# Side-chain replacements in a minibinder against RuvC

The target was RuvC from Bacillaceae, a crossover junction endodeoxyribonuclease that cleaves Holliday junctions during DNA recombination.

Target sequence: MSRKEYVIVLDLSLNETGYAVFRRKSRGNPGLVEWGTINNDHFETSQEGRKLQRIEMQLMTLRASFFPADIVCEEWLANVKNSGRVNKNNGYTSAYKLGGVHGIAKKVFNDVSEFYFINNKTMKRVFAGNGNAEKQDIIDKCYEIKEKLVGKKTAPLFTVKNDNDADAIGLGVTYFTETGEWK

Starting sequence of the 90-residue minibinder: NEEVDAVIALAENFDLSGLPDTPEVKEHIALFKKVLRKLKKTYKKYKEAEAAGDDEEARKLLATIRVRMDYLMKNLRYLMRQAAENQAAQ

Computed backbone of the complex, before any changes:
């Protein structure tokens, strides 16, 4: 099979990227083997370049640790047209900053991985059963299915930091549900 | 093989004593050590696959080795810069 051993799931954000790493098995659901966040809150707002450098190094670590892998990200381009916010200068928008983070992810993975994108509303509907699920609902779902994620032995130790790594887990399960590999 | 041996030797002999004791540097050191361990294990498996004539497995392992070597060299350059800057601050 041409499917990669790993799937690295990224909920990309300049300040707190969520990530989840799944390992495919010959039988049963892919297993969640590492998850967490890349937190840049210790940098000042003006230090965007340093935040991007740290994200790049952390993503390179994931690439080196879990190889070969394909990449699953939250879909982001659908909202570029519209936030309604107007900066008086040439293009400071949330979309512009998010585009930079996606550029870093492309730089790190593009030559060695395929990218797949999942819409956030699709993840909420598929993973949580409600396309309008709230952040706590996603977290609660992760705990509900922790045995499926990490196995019975590890499940008592399972935790998520916040909604960022929970969203990454949900995106990954949604991806595998759509490929027929989950359940 | 000679390239991998050289990178492993460089990584293992890198002197950590000149580095600043900051959370960011500690994080890079931990990640560096983790990937070095993975490289050494993968390299051993690669030599076994090559000896067994398992060309497909050897090819996959070589791709993994290249990714891990690229990371280690970039992390080493970062750590070398931190050591030099720390020494200059003396």
């Amino acid at each position: 099979m041409s499917r990669k051993e790993y799937v690295i799931v990224l909920d990309l954000s300049l300040n707190e990227t969520g990530y989840a790493v799944f390992r495919r098995k010959s039988r049963g659901n892919p297993g969640l083997v590492e998850w967490g966040t890349i937190n840049n809150d210790h940098f000042e707002t003006s230090q965007e370049g340093r935040k991007l450098q740290r994200i790049e190094m952390q993503l390179m670590t994931l690439r080196a640790s879990f190889f070969p892998a394909d990449i699953v990200c939250e879909e982001w381009l659908a909202n570029v047209k519209n936030s309604g916010r107007v900066n008086k200068n040439n293009g400071y928008t949330s979309a512009y900053k998010l585009g930079g983070v996606h550029g870093i992810a492309k730089k790190v993975f593009n030559d060695v991985s395929e990218f797949y994108f999942i819409n956030n509303k699709t993840m909420k509907r598929v993973f949580a059963g409600n396309g309008n699920a709230e952040k706590q609902d996603i977290i609660d779902k992760c705990y509900e299915i922790k045995e499926k994620l990490v196995g019975k032995k590890t499940a008592p130790l399972f935790t998520v930091k916040n909604d960022n790594d929970a969203d990454a887990i949900g995106l990954g399960v949604t991806y595998f549900t759509e490929t027929g590999e989950w359940k | 093989n000679e390239e991998v041996d050289a990178v492993i030797a460089l990584a293992e002999n890198f002197d950590l004593s000149g580095l600043p004791d900051t959370p960011e540097v500690k994080e890079h050191i931990a990640l560096f050590k983790k990937v070095l361990r993975k490289l050494k294990k993968t390299y051993k498996k690669y030599k076994e696959a090559e000896a067994a004539g398992d060309d497909e497995e050897a090819r996959k392992l070589l791709a993994t080795i290249r990714v891990r070597m690229d990371y280690l060299m970039k992390n080493l350059r970062y750590l070398m810069r931190q050591a030099a800057e720390n020494q200059a601050a003396q």

The site lay mainly along a target helix, where Met57, Met60 and Ala64 formed a nonpolar strip bordered by Arg54, Gln58, Thr61 and Arg63, with Phe67 in the following loop. The binder faced it with its second and third helices. All structures here were predicted, and the verdicts on binding were computed from their interfaces, not measured. Each trial modified the best design so far, called the current lead.

## Trial 1: L31F

Binder Leu31, which rested on target Thr61 from the second helix, was replaced by phenylalanine. The variant came out behind the starting design in the prediction. It could not be placed reliably on the target, perhaps because the ring was too bulky for this position.

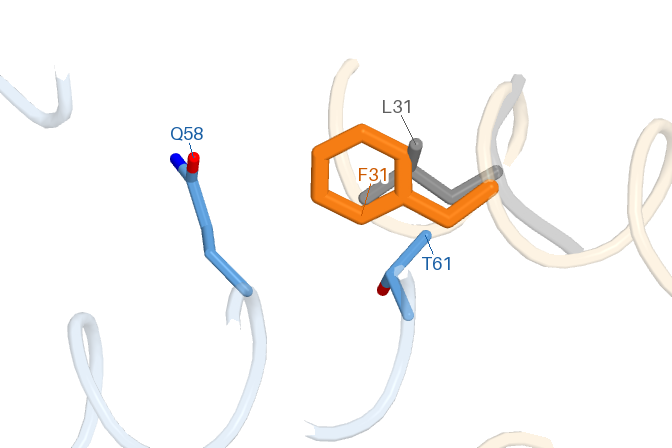
L31F is shown near target Gln58 and Thr61, with the old side chain in gray, the new one in orange and target residues in blue. The close-ups each come from a single predicted structure, whose polar contacts are dashed; only those that persist from model to model count as bonds in the text.

## Trial 2: L31R, K34H, K38R and D70E

Binder Leu31 and Lys38 lay against target Thr61 and Ser65, respectively, while binder Lys34 and Asp70 formed salt bridges with target Glu34 and Arg63. Replacing all four gave a poorer predicted binder. No dependable arrangement emerged. Altered side-chain reach and charge may have disturbed the salt bridges, but no single replacement could be blamed.

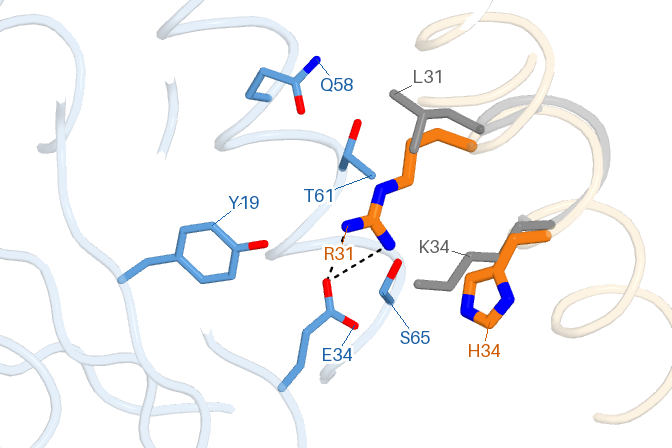
L31R and K34H appear with target Tyr19, Glu34, Gln58, Thr61 and Ser65.

## Trial 3: Y71L and K74F

On the binder's third helix, leucine replaced Tyr71, which had touched target Met57, Met60 and Ala64 and hydrogen-bonded to Thr61. Phenylalanine replaced binder Lys74, which had met target Met60. The pair came out far ahead in the prediction and became the current lead.

Binder Leu71 contacted target Met60 and Thr61, and the new ring spread over target Gln53, Glu56, Met57 and Met60. Binder Leu31, Lys34 and Val35 lost their original contacts. Flexible, sulfur-containing methionine packs well against aromatic rings, which probably helped, although the two replacements were not tested separately.

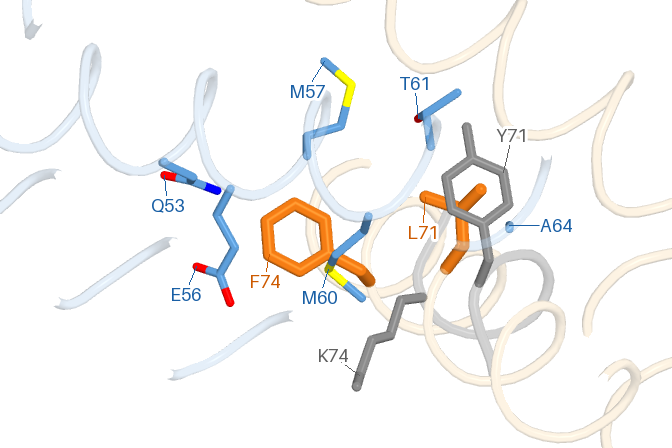
Y71L and K74F are drawn with target Gln53, Glu56, Met57, Met60, Thr61 and Ala64.

## Trial 4: H28M

Methionine took the place of binder His28, a second-helix neighbor of target Met57. The result was a much poorer predicted binder. The new side chain still reached target Met57, but binder Glu27 no longer did. A longer chain may have crowded this spot, though the contacts hardly explained so large a loss.

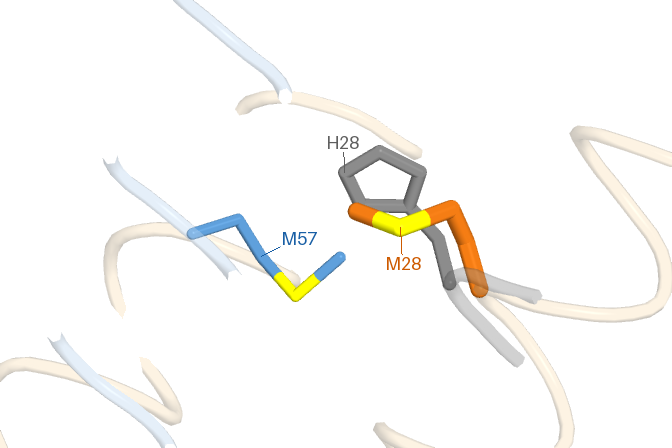
H28M is shown beside target Met57.

## Trial 5: H28A, I29V, L31N and F74K

In the current lead, binder His28 and Leu31 both touched target Met57, binder Ile29 had no consistent partner, and binder Phe74 covered the patch from target Gln53 to Met60. With all four replaced, the design fell far behind in the prediction, and its placement was uncertain. Exchanging the ring for a charged lysine was a plausible but unisolated cause.

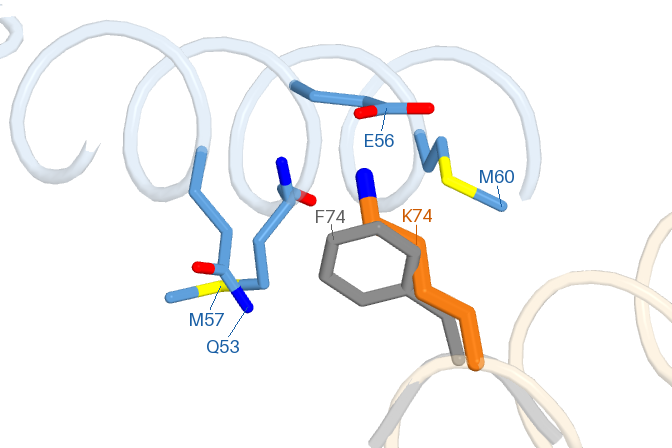
F74K, with the variant overlaid on the earlier design's pose, appears with target Gln53, Glu56, Met57 and Met60.

## Trial 6: E27Y, L31V, R68A and L71V

Binder Glu27 formed a salt bridge with target Arg54 and a hydrogen bond with Gln58 and, like binder Leu31, touched target Met57. Binder Arg68 hydrogen-bonded to the backbone of target Ala64, and binder Leu71 sat on target Met60 and Thr61. Changing them together produced a far poorer predicted binder. No trustworthy complex resulted, possibly because tyrosine lacks glutamate's charge and alanine has no side-chain hydrogen-bond donor.

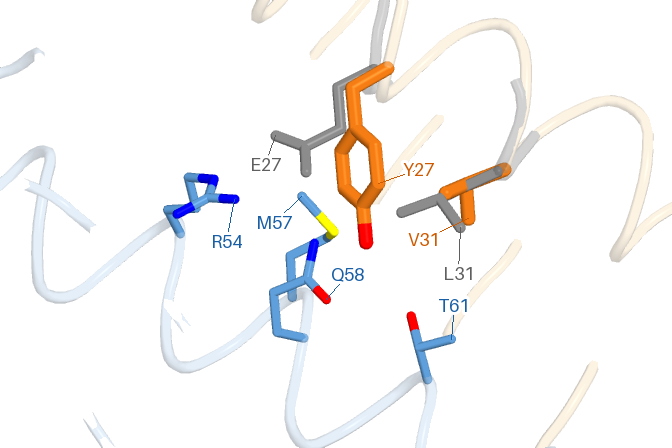
E27Y and L31V, superimposed on the earlier design's pose, are shown with target Arg54, Met57, Gln58 and Thr61.

## Trial 7: H28Q, R68K, L71Y and N86H

This trial restored tyrosine at binder position 71, where leucine touched target Met60 and Thr61. It also replaced binder His28 (beside target Met57), Arg68 (bonded to target Ala64) and Asn86 (with no lasting contact). The prediction put the variant behind the current lead.

The tyrosine regained its hydrogen bond to target Thr61, the lysine kept the backbone bond, and the glutamine still met target Met57. However, binder Glu24 and Glu27 lost their salt bridges to target Arg50 and Arg54, which may have outweighed packing gained elsewhere.

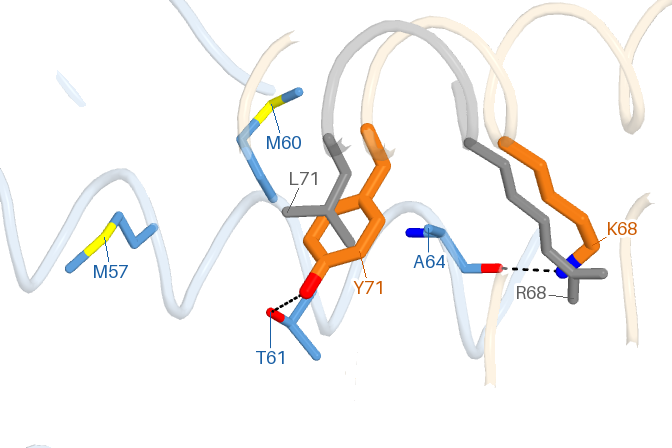
L71Y and R68K appear with target Met57, Met60, Thr61 and Ala64.

## Trial 8: A63V

Binder Ala63, on the third helix against target Phe67, was enlarged to valine. This design came out far behind in the prediction. Valine kept the contact, and binder Val67 gained one with target Ala64, so the contacts left the decline unexplained. Valine's lower helix propensity or a tight fit might have contributed.

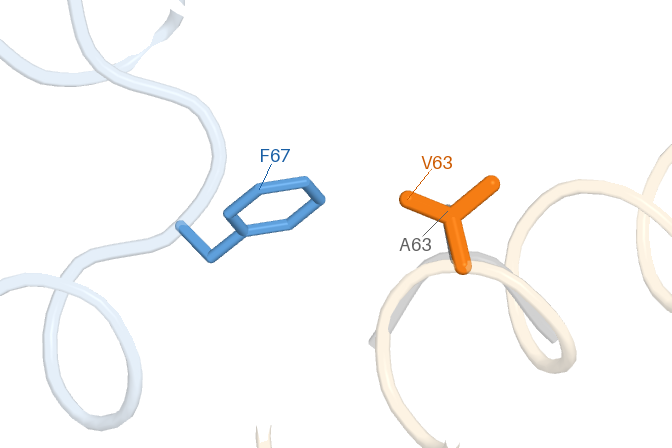
A63V is drawn beside target Phe67.

## Trial 9: H28V

Binder His28, still against target Met57, was replaced by valine. Predicted binding was about the same, and the current lead was retained. Valine maintained the contact while binder Glu27 lost its own with target Met57, as in H28M, so that loss alone was unlikely to explain the methionine result. The position seemed to accept a compact side chain more readily than a long one.

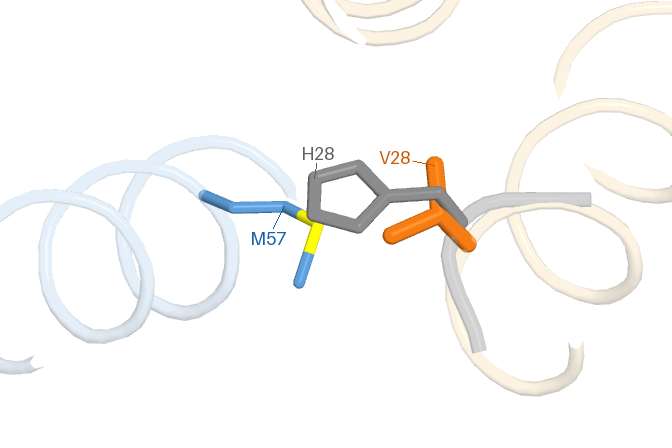
H28V is shown with target Met57.

## Trial 10: L31N

Binder Leu31, in contact with target Met57, became asparagine, which is similar in size but polar. The variant was a better predicted binder and took over as the current lead. Asparagine stayed against target Met57 and added a hydrogen bond to Thr61, the likely source of the gain. Its benefit had presumably been masked by the accompanying replacements in trial 5.

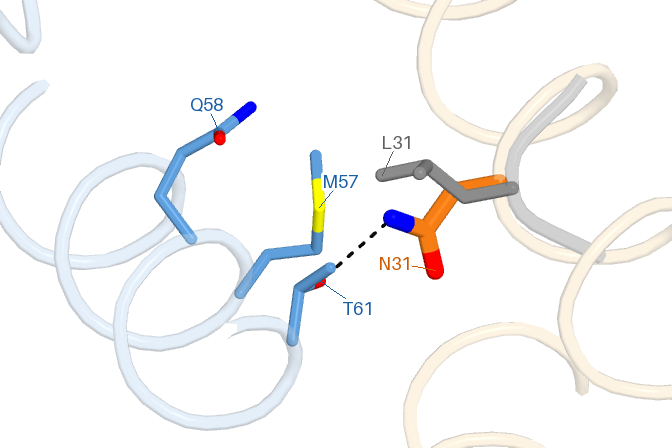
L31N appears with target Met57, Gln58 and Thr61.

## Trial 11: N75L

Leucine replaced binder Asn75, a third-helix residue that only grazed target Met57. The prediction placed this variant far behind. Leucine settled against that methionine, but binder Glu24 lost its salt bridge to target Arg50, and binder Glu27 lost packing against target Arg54 and Met57. The added nonpolar bulk may have shifted the binder's seating in this sequence context.

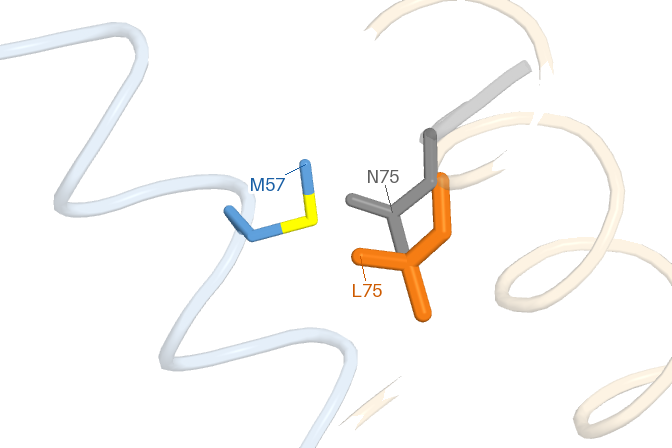
N75L is shown beside target Met57.

## Trial 12: R81Q

Farther along the third helix, binder Arg81, which brushed target Gln53, was changed to glutamine. The two designs came out roughly level in the prediction, and arginine was kept. Glutamine found no regular partner, suggesting that this marginal contact mattered little.

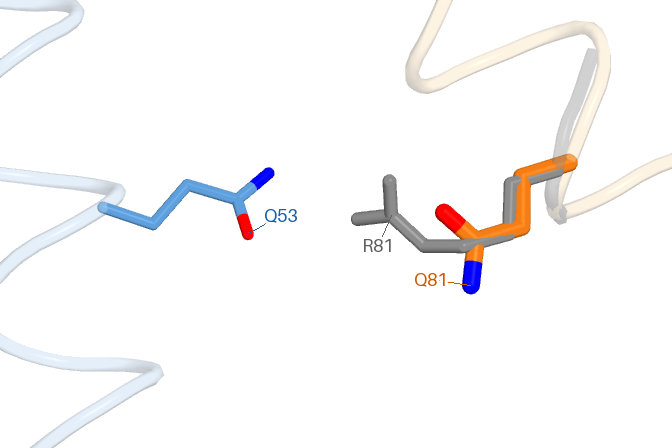
R81Q is drawn with target Gln53.

## Trial 13: H28A, K38L, L71V and N75L

Two binder residues were made smaller: His28, on target Met57, and Leu71, on target Met60 and Thr61. Leucines replaced binder Lys38 and Asn75, which lightly touched target Ser65 and Met57, respectively. The combination came out ahead in the prediction, and all four replacements were carried forward.

Binder Ala28 and Leu75 both met target Met57, binder Val71 lay on target Met60 and Ala64, and binder Leu38 rested on target Ser65. Binder Asn31 left target Met57 and gained a hydrogen bond to Gln58, although the salt bridge from binder Glu24 was again lost. Since N75L alone had been unfavorable, the smaller residues may have made room for it, but individual contributions remained unresolved.

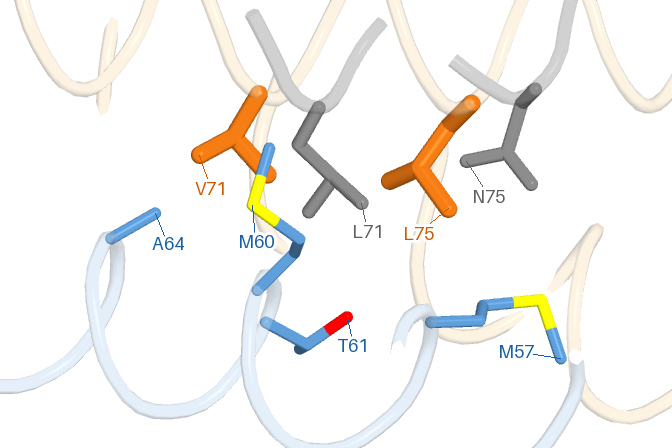
L71V and N75L appear with target Met57, Met60, Thr61 and Ala64.

## Trial 14: I29V

Binder Ile29, on the second helix without a persistent target contact, was shortened to valine. The variant was neither a clearly better nor a poorer predicted binder and was not adopted. Valine also stayed out of the interface, which probably explained the tolerance.

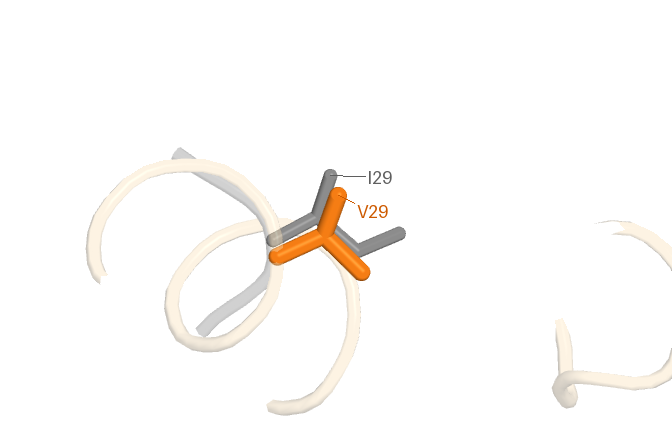
I29V is shown with no target residue near enough to draw.

## Trial 15: Q87K

Near the binder's C-terminus, lysine replaced Gln87, which had no stable contact with the target. The prediction scarcely moved, leaving the current lead in place. Lysine likewise found no partner. Binder Glu27 gained contact with target Met57 as binder Tyr78 lost it, apparently with little net effect.

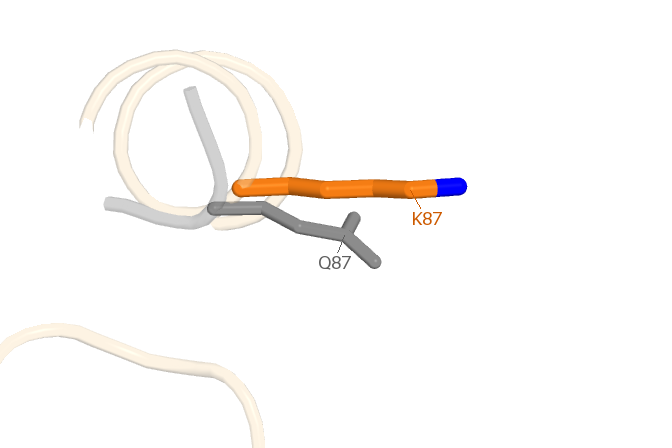
Q87K is shown without target residues, none being close enough.

## Trial 16: L38K, R68K, F74K and L75N

Lysines replaced binder Leu38 (on target Ser65), Arg68 (bonded to target Ala64) and Phe74 (over target Glu56, Met57 and Met60), while binder Leu75 (on target Met57) reverted to asparagine. A far poorer predicted binder resulted, with no well-defined position on the target. Loss of nonpolar cover over the methionines was a likely reason, consistent with trial 5.

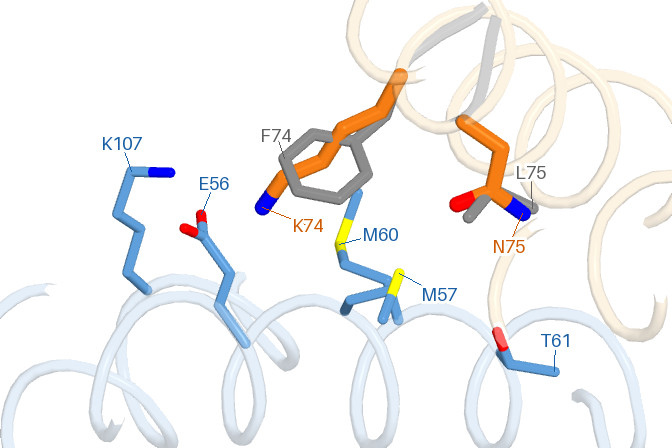
F74K and L75N, overlaid on the earlier design's pose, appear with target Glu56, Met57, Met60, Thr61 and Lys107.

## The resulting design and what the predictions favored

The best design was that of trial 13, which differed from the start by H28A, L31N, K38L, Y71V, K74F and N75L. It came out far ahead of the starting design in the prediction, with a confidently modelled interface.

Final sequence: NEEVDAVIALAENFDLSGLPDTPEVKEAIANFKKVLRLLKKTYKKYKEAEAAGDDEEARKLLATIRVRMDVLMFLLRYLMRQAAENQAAQ

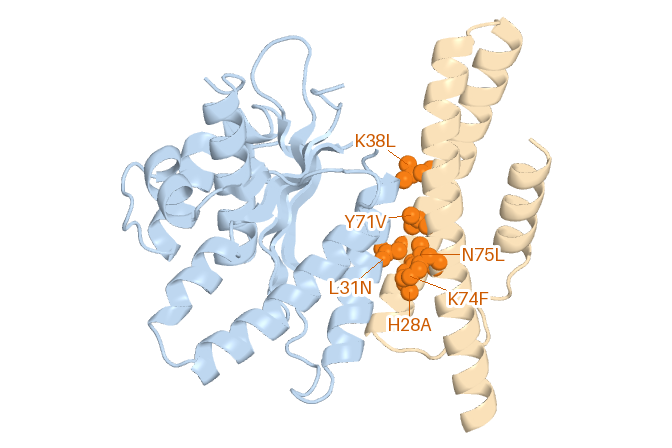
The final complex is shown with the target in pale blue, the binder in pale orange and side chains that differ from the start as orange spheres.

The predictions favored nonpolar cover over target Met57, Met60 and Ala64, supplied by an aromatic ring at binder position 74 and a modest aliphatic side chain at 71. Leucine at binder position 75 was favored only in a combination that included smaller residues at 28 and 71 and leucine at 38. Along the polar border, the preferred binder offered Asn31 to target Gln58 and Thr61, and retained Glu27 for target Arg54, Lys34 for target Glu34 and Arg68 for the backbone of target Ala64, though these retained residues were never tested singly.

Binder positions 29, 81 and 87 were indifferent to the replacements tried. The binder changes to avoid, by these predictions, were methionine at 28, phenylalanine at 31, valine at 63, leucine at 75 on its own, and combinations that returned lysine to position 74.